User: An arginine near the end of this target's sequence offers a binder both a positive charge and a long stem to lean on. It belongs to a helical site on an archaeal ferritin-like diiron domain-containing protein.

The target is: MNEALEENIINAYNVEKYAEISLLMLFLKHQDLELRKLSAKLVLESKEHEENMKNILRKMGLFKHLKNRVDYGYSRETLNNMDFKEILIQMVKNEILAMNNYLELLIKVNRKEIEKYFEDPDKEFYSVLEEMVFEELDHAKRILNFIKKIRKDLN

The starting design, a 92-residue minibinder, is: LKEFFKRVVSAFKDLFFDYGDLLSEDGEFDSDFEDKFEELVEEFEEAFDLDADESTVKEVFLKVYRFFLYVFLFGGGFDSYFVDYFLDFFFL

Computed backbone of the complex, before any changes:
Amino acid sequence: MNEALEENIINAYNVEKYAEISLLMLFLKHQDLELRKLSAKLVLESKEHEENMKNILRKMGLFKHLKNRVDYGYSRETLNNMDFKEILIQMVKNEILAMNNYLELLIKVNRKEIEKYFEDPDKEFYSVLEEMVFEELDHAKRILNFIKKIRKDLN
Amino acid sequence: LKEFFKRVVSAFKDLFFDYGDLLSEDGEFDSDFEDKFEELVEEFEEAFDLDADESTVKEVFLKVYRFFLYVFLFGGGFDSYFVDYFLDFFFL
């Protein structure tokens, strides 16, 4: 058993659940149509990432230890007091943190360690993580493009 | 594996450029970050283009990756920058 690997995968799962809630709160708060579209897309993809990590945890026999309550990181009051640009910058950082979680797993975890938990002949563990790295990077790019668009419209 | 690193570095370049432009308009982005990032990317691309072994390509990739994280997660201000760097939280 590799406790560091187990903790990293559990953490990645919890981070995605946390992101879903935070992004949904942002979606419900703001009236800008483009931001609402972006937030909705990010919520749906965080949900997909959560399901991917949940499936990995099930294959490892670890899913029963997952807790459903996590600190959301931002209260409604905090979000209401944050400058709009600050919220968007924090969203970029959150996507990079999520990317980091998946990329660190890819870099540190070898095939023999995963095979101790479950058979993975098609290397789905790796291909799923690789895809999620690029999806998180795309999310960051979309947020940055939105920031650039609103700055240009104000000028 | 080498192709994966190449794709990630390409995405990092796109993000770094967009983020740097955003921060430069506010006067928060250190121009030395751009020079250092370009230096590290050139080192990676040289190793990749020369078809260096996977260990060598991974080593130069990690230089790019760690610097990218540094800028995006800890950069953006002088005081914030040094405080986060001093804590060295990622070395634990």
């Amino acid at each position: 058993m590799n406790e560091a690997l187990e903790e990293n995968i559990i953490n990645a799962y919890n981070v995605e659940k946390y992101a879903e809630i935070s992004l949904l709160m942002l979606f419900l708060k703001h009236q800008d149509l483009e931001l609402r579209k972006l937030s909705a897309k990010l919520v749906l993809e965080s949900k997909e990432h959560e399901e991917n990590m949940k499936n990995i945890l099930r294959k490892m026999g670890l899913f029963k230890h997952l807790k459903n309550r996590v600190d959301y990181g931002y209260s409604r009051e905090t979000l209401n007091n944050m400058d709009f640009k600050e919220i968007l910058i924090q969203m970029v950082k959150n996507e990079i943190l999520a990317m980091n979680n998946y990329l660190e797993l890819l870099i540190k975890v070898n095939r023999k360690e995963i095979e101790k938990y479950f058979e993975d002949p098609d290397k789905e563990f790796y291909s799923v993580l690789e895809e999620m790295v690029f999806e998180e990077l795309d999310h960051a790019k979309r947020i940055l493009n939105f920031i650039k668009k609103i700055r240009k419209d104000l000028n | 594996l080498k192709e994966f690193f190449k794709r990630v570095v390409s995405a990092f370049k796109d993000l770094f450029f967009d983020y740097g432009d955003l921060l430069s308009e506010d006067g928060e982005f250190d121009s030395d970050f751009e020079d250092k990032f370009e230096e590290l990317v050139e080192e990676f691309e040289e190793a990749f283009d020369l078809d260096a072994d996977e260990s060598t390509v991974k080593e130069v990739f990690l230089k790019v990756y760690r610097f990218f994280l540094y800028v995006f997660l800890f950069g953006g201000g002088f005081d914030s920058y040094f405080v986060d760097y001093f804590l060295d939280f990622f070395f634990l």

How do they fit together?

Model: All structures and binding outcomes here are computed predictions, with no experimental measurement behind them. That arginine, the target's Arg151, forms salt bridges with the binder's Glu25 and Asp26. The binder's first helix follows a largely hydrophobic strip including the target's Phe134, Leu137 and Leu144, while its third helix covers Ile96, Asn100 and Leu103. Each mutant is compared with the baseline, the best design up to that point.

User: What happens with binder Leu22 to Ile?

Model: The mutant is predicted to bind more tightly and becomes the baseline. Leucine rests against the target's Ile147 and Arg151, with a backbone hydrogen bond to the latter. Isoleucine keeps all of this and adds Leu144 and Lys148 as the binder repositions. Branching nearer the backbone may fit the space between these side chains more closely.

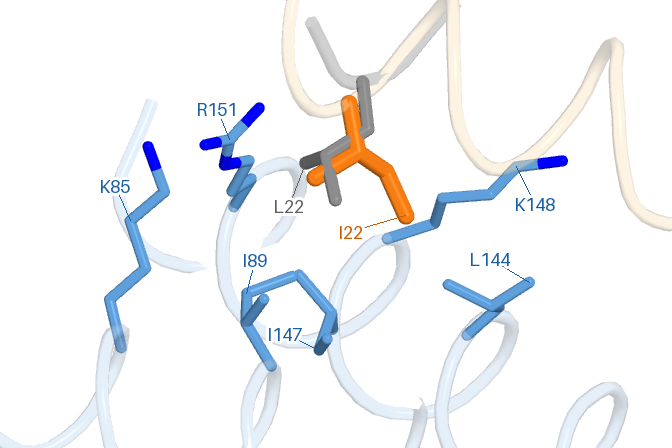
Leu22 to Ile near the target's Leu144, Ile147, Lys148 and Arg151, with the old side chain gray, the new one orange and target residues blue. Only one of the repeated predictions is pictured each time, with dashes for its possible hydrogen bonds; some don't hold up in repeat predictions, and the text doesn't count them.

User: And binder Leu23 to Phe with Leu73 to Phe?

Model: This pair scores far below the baseline. Leu23 only grazes the target's Ile89, whereas Phe23 presses against Ile89 and Leu144. Position 73 trades Leu97 for Lys93 and Ile96. The binder moves, and its Leu15 loses the target's Leu137 and Ala140. The rings may gain local contact at the expense of the wider fit, though neither can be blamed individually.

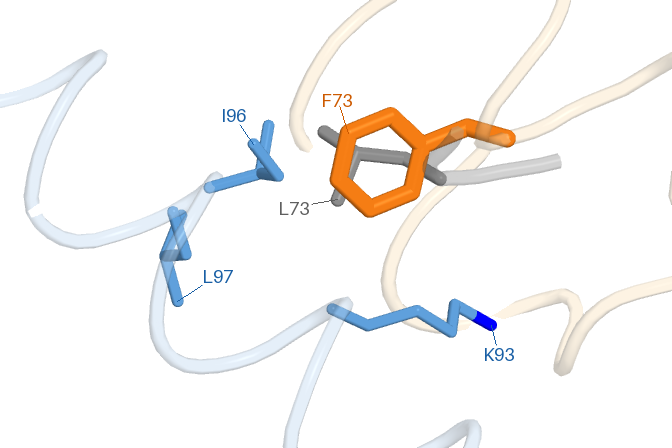
Leu73 to Phe beside the target's Lys93, Ile96 and Leu97.

User: What about Tyr81 to Glu, in the binder's fourth helix?

Model: Predicted binding is essentially unchanged, so the baseline stays. Neither side chain makes lasting contact with the target, which probably explains why replacing a ring with a charge matters so little.

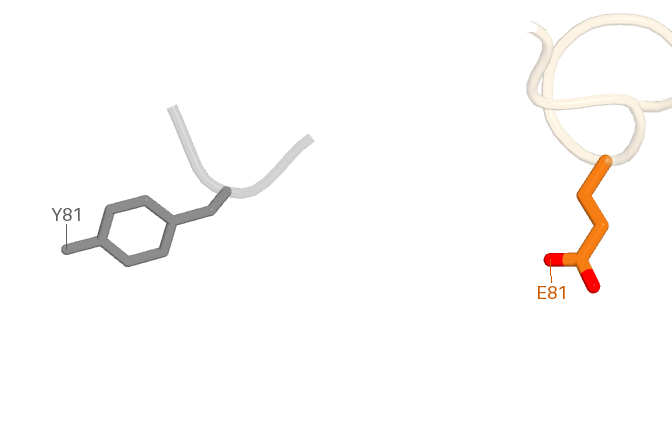
Tyr81 to Glu, with the old binder overlaid on the new pose and no target residue near enough to draw.

User: How does binder Arg7 to Tyr fare alongside Phe89 to Tyr?

Model: Together they are expected to reduce affinity sharply, and are set aside. Tyr7 lies against the target's Phe134, as arginine does, and Tyr89 firms up a faint contact with Asn11. However, the binder's Val8 loses Phe134, and its Phe12 and Leu15 both lose Leu137. That loosening along the hydrophobic strip may be the cost, but it cannot be assigned to one mutation.

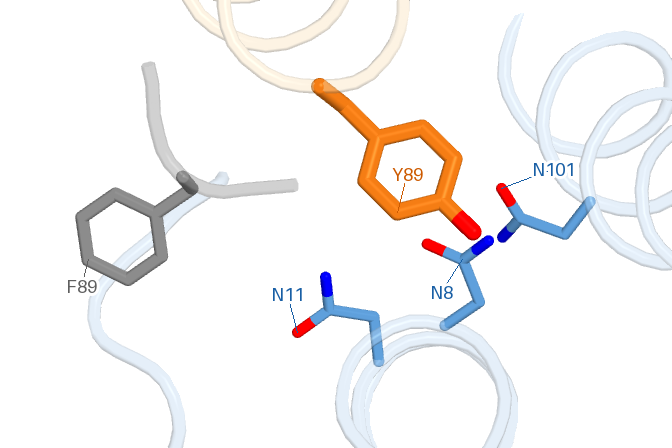
Phe89 to Tyr near the target's Asn8, Asn11 and Asn101, with the old binder overlaid on the new pose.

User: What does binder Leu69 to Phe do?

Model: It is predicted to bind more weakly, so leucine stays. Leucine meets the target's Asn100, while phenylalanine also reaches Ile96 and Leu97. The contacts alone do not explain the decline, and touching more residues need not mean fitting them better.

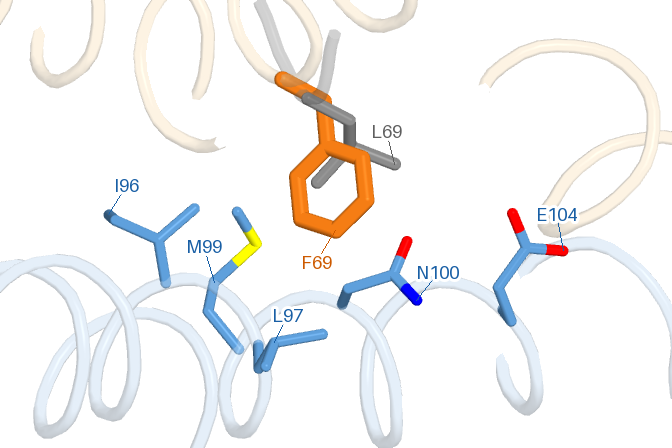
Leu69 to Phe near the target's Ile96, Leu97 and Asn100.

User: Suppose the binder takes Leu15 to Met and Ile22 to Trp?

Model: That mutant falls far below the baseline in predicted binding. Methionine keeps the target's Leu137 and Lys141 but gives up Ala140. Tryptophan keeps Leu144 and reaches Ile89, but abandons Ile147, Lys148 and Arg151, including the backbone hydrogen bond. Salt bridges from the binder's Asp18 to Lys148 and Glu25 to Arg151 also disappear. The large ring plausibly disrupts this charged end of the site, although methionine may contribute.

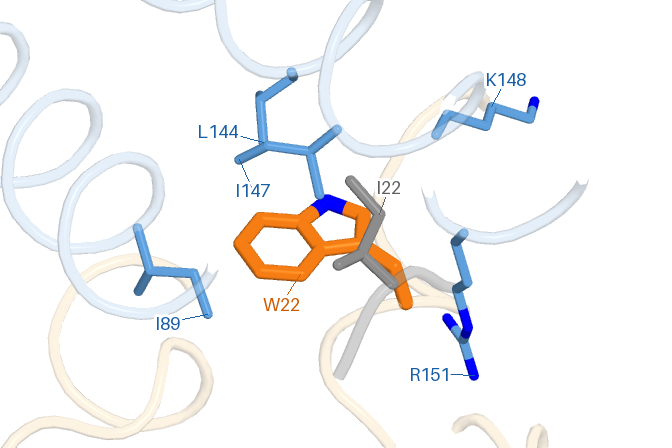
Ile22 to Trp among the target's Ile89, Leu144, Ile147, Lys148 and Arg151.

User: And binder Leu73 to Trp?

Model: This mutation is expected to reduce affinity and is not kept. Tryptophan contacts the target's Leu97 just as leucine does, but the binder's Phe86 loses its own contact with Leu97. Extra bulk seems to bring no benefit here, consistent with the earlier mutant containing Phe73.

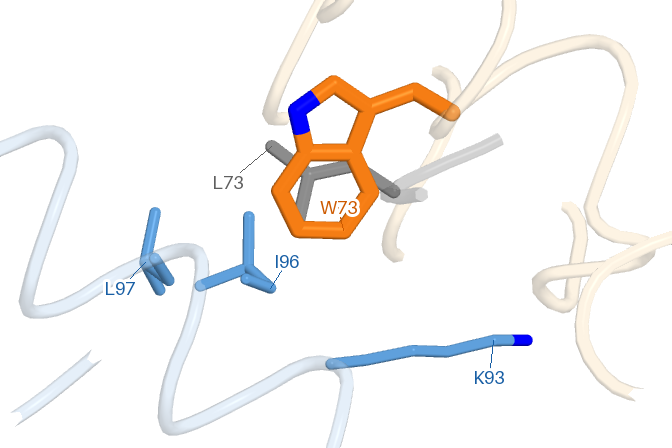
Leu73 to Trp beside the target's Lys93, Ile96 and Leu97.

User: What comes of binder Tyr19 to Lys?

Model: The mutant scores below the baseline. Tyrosine lies against the target's Leu144, which lysine hardly reaches. A broad ring probably covers that leucine better than a flexible, charged chain, and a positive charge may be unwelcome among the target's nearby lysines.

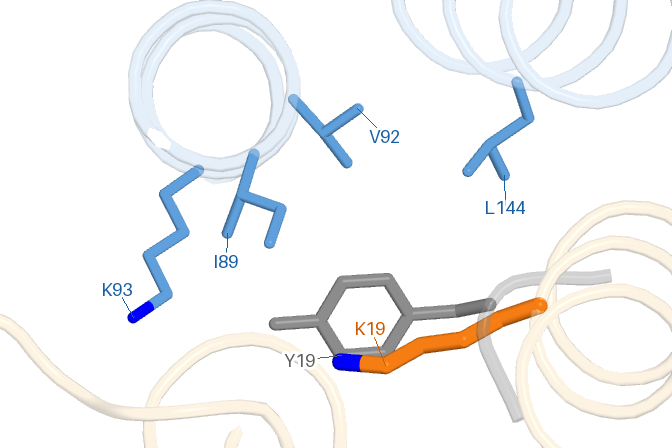
Tyr19 to Lys near the target's Ile89, Val92, Lys93 and Leu144.

User: How about binder Tyr65 to Leu with Phe72 to Tyr?

Model: They score about level with the baseline, which is retained. Tyr65 hydrogen bonds to the target's Asn100 and Glu104 and contacts Leu103 and Ile107; leucine keeps only Leu103. Position 72 stays against Val92 and Ile96 with either ring. Elsewhere, the binder's Tyr19 gains a hydrogen bond to Asn145 while Leu15 loses Leu137 and Ala140. Tyr65's hydrogen bonds may be dispensable, or other changes may offset their loss.

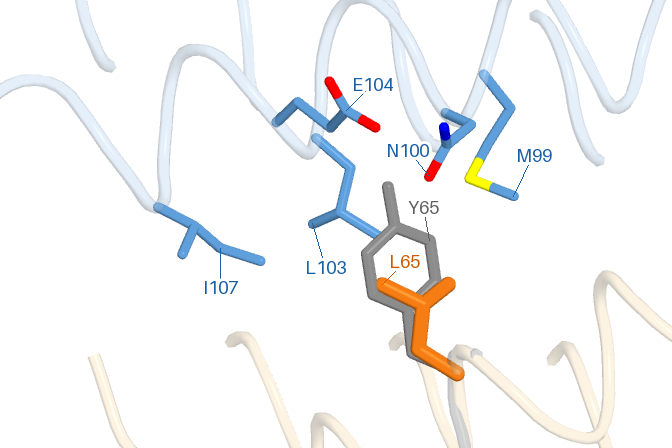
Tyr65 to Leu near the target's Asn100, Leu103, Glu104 and Ile107.

User: What follows from binder Phe4 to Leu and Asp32 to Asn?

Model: Weaker binding is predicted, and neither is carried forward. Leu4 meets the same target residues as phenylalanine: Leu103, Leu106, Glu130 and Phe134. Position 32 stays clear of the target. The binder settles differently, gaining a salt bridge from its Arg7 to Glu130 but losing Leu15's contacts with Leu137 and Ala140. Leucine may fill the pocket less fully, though its effect is not isolated.

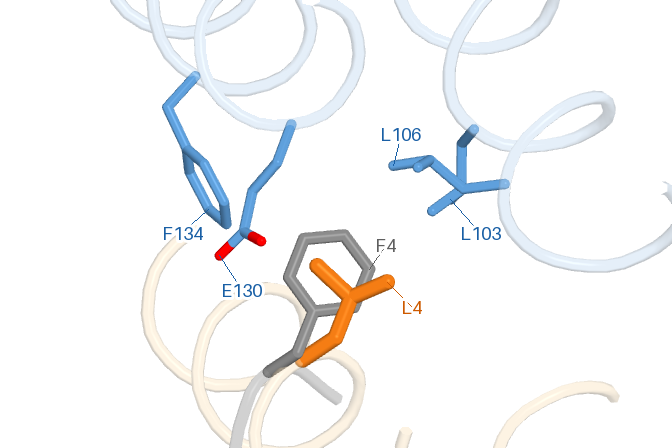
Phe4 to Leu among the target's Leu103, Leu106, Glu130 and Phe134.

User: And binder Leu15 to Ile with Asp21 to Glu?

Model: This combination is expected to enhance affinity, and both mutations enter the baseline. Ile15 retains the target's Leu137 and Lys141 and exchanges Ala140 for Leu144. Asp21 just skims Arg151, while the longer Glu21 skims Lys148 as well. Bridging two leucines could improve the hydrophobic fit, and glutamate suits its positive surroundings, but the credit cannot be divided.

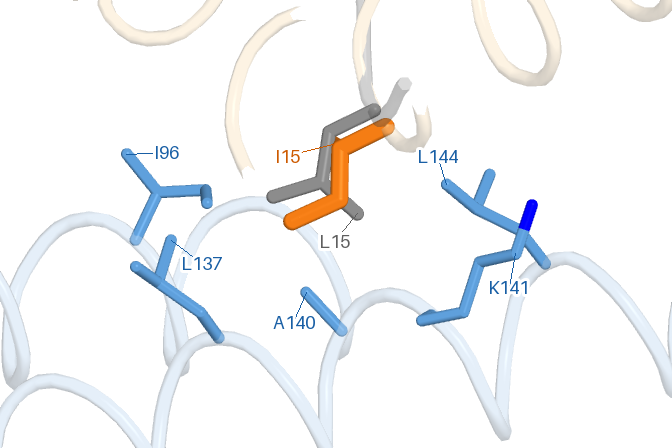
Leu15 to Ile near the target's Leu137, Ala140, Lys141 and Leu144.

User: What about binder Ala11 to Ser with Ser31 to Glu?

Model: Expected affinity hardly moves, so neither is adopted. Serine sits against the target's Leu137 as alanine does, and position 31 remains off the interface. The binder adjusts its placement, and its Asp18 gains contact with Lys148. Either small side chain appears acceptable at position 11.

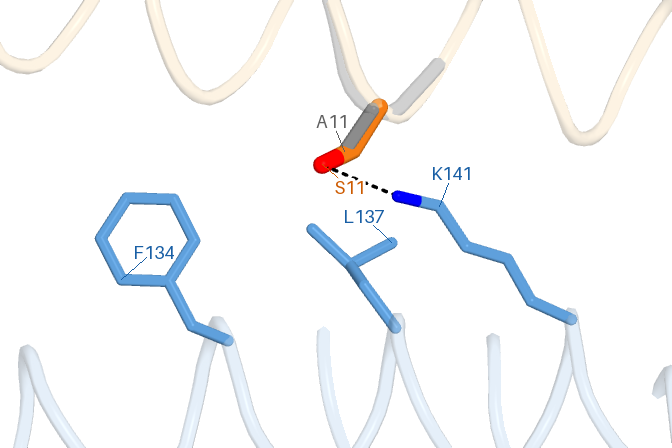
Ala11 to Ser near the target's Phe134, Leu137 and Lys141.

User: How does binder Ile22 to Tyr do with Tyr85 to Phe?

Model: The pair is predicted to bind much more weakly and is dropped. Tyr22 touches only the target's Arg151, losing Leu144, Ile147, Lys148 and the backbone hydrogen bond. As the binder shifts, its Ile15 and Asp18 lose Leu144, and Tyr19 loses Ile89. Binder position 85 makes no sustained contact either way. Taken with the Trp22 mutant, this suggests that large rings fit poorly at position 22, though neither appears alone.

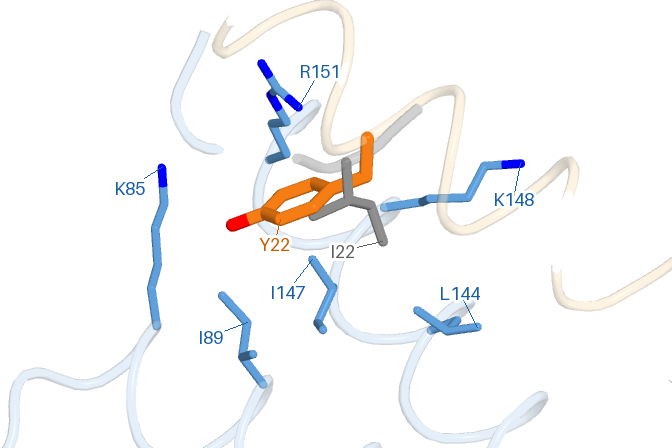
Ile22 to Tyr near the target's Leu144, Ile147, Lys148 and Arg151.

User: What of binder Phe82 to Leu and Phe89 to Leu?

Model: The mutant scores on a par with the baseline, which stands. Phe82's fleeting contacts with the target's Tyr18 and Leu97 vanish, and position 89 has no persistent partner before or after. Despite some movement of the binder, these fourth-helix rings seem to contribute little to predicted binding.

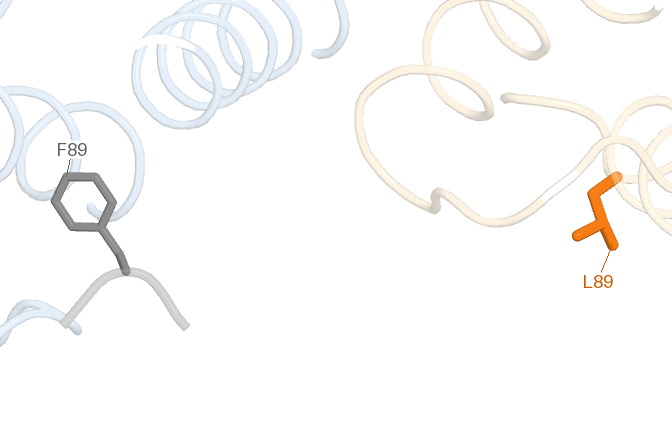
Phe89 to Leu, with the old binder overlaid on the new pose and no target residue within drawing range.

User: And binder Ala11 to Ser combined with Asp14 to Glu?

Model: No real change in affinity is predicted, so the baseline holds. Ser11 keeps the target's Leu137 and adds a hydrogen bond to Lys141. Glu14 forms a salt bridge with that lysine, which aspartate only brushes. Such polar links may gain little because they replace favorable interactions with water.

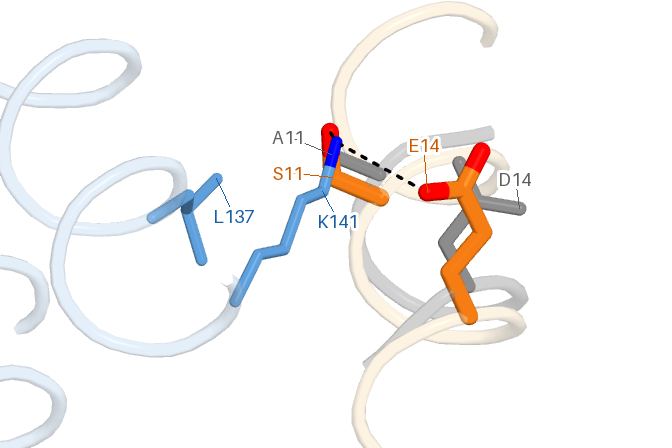
Ala11 to Ser and Asp14 to Glu beside the target's Leu137 and Lys141.

User: What does binder Asp14 to Glu do alone?

Model: It scores about the same as the baseline and is left out. The binder sits differently, and glutamate, like aspartate, makes only glancing contact with the target's Lys141. The longer side chain alone does not secure the salt bridge.

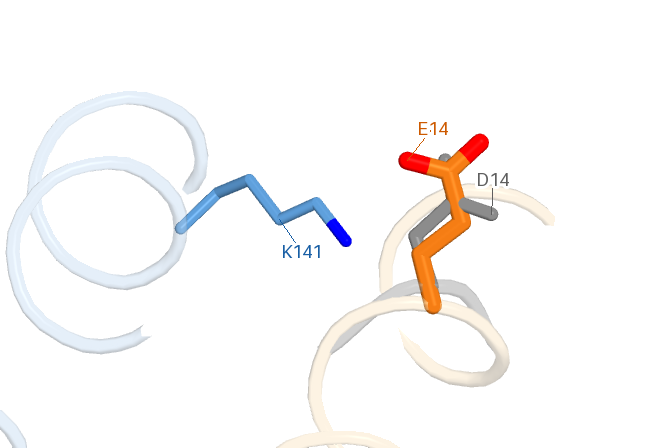
Asp14 to Glu beside the target's Lys141.

User: Which design comes out best overall?

Model: The one carrying Leu22 to Ile, Leu15 to Ile and Asp21 to Glu. It is predicted to bind more tightly than the starting design, with a confidently modelled interface.

Its sequence is: LKEFFKRVVSAFKDIFFDYGEILSEDGEFDSDFEDKFEELVEEFEEAFDLDADESTVKEVFLKVYRFFLYVFLFGGGFDSYFVDYFLDFFFL

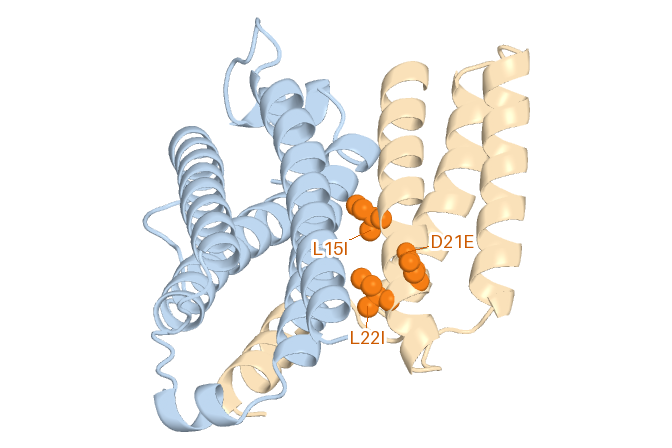
The final complex, with the target pale blue, the binder pale orange and side chains that differ from the start as orange spheres.

User: So what does this target want from a binder?

Model: The predictions favor close hydrophobic coverage by the binder's first helix. Phe4 sits among the target's Leu103, Leu106 and Phe134, while a small residue at 11 and Phe12 meet Leu137. Ile15, Tyr19 and Ile22 gather around Leu144, with the clearest single-mutation support for isoleucine at 22 and for tyrosine over lysine at 19. Acidic residues complement the positive end of the site: the binder's Asp18 pairs with Lys141 and Lys148, Glu25 with Arg151, and Asp26 with Lys85 and Arg151.

On the binder's third helix, the predictions favor leucines at 69 and 73, facing the target's Asn100 and Leu97, while Phe68 and Phe72 cover Ile96. Substitutions at 11, 14 and several positions away from the target make little difference. They argue against large rings at 22, 69 and 73, against lysine at 19, and against adding local contacts at the cost of the fit along Leu137 and Leu144.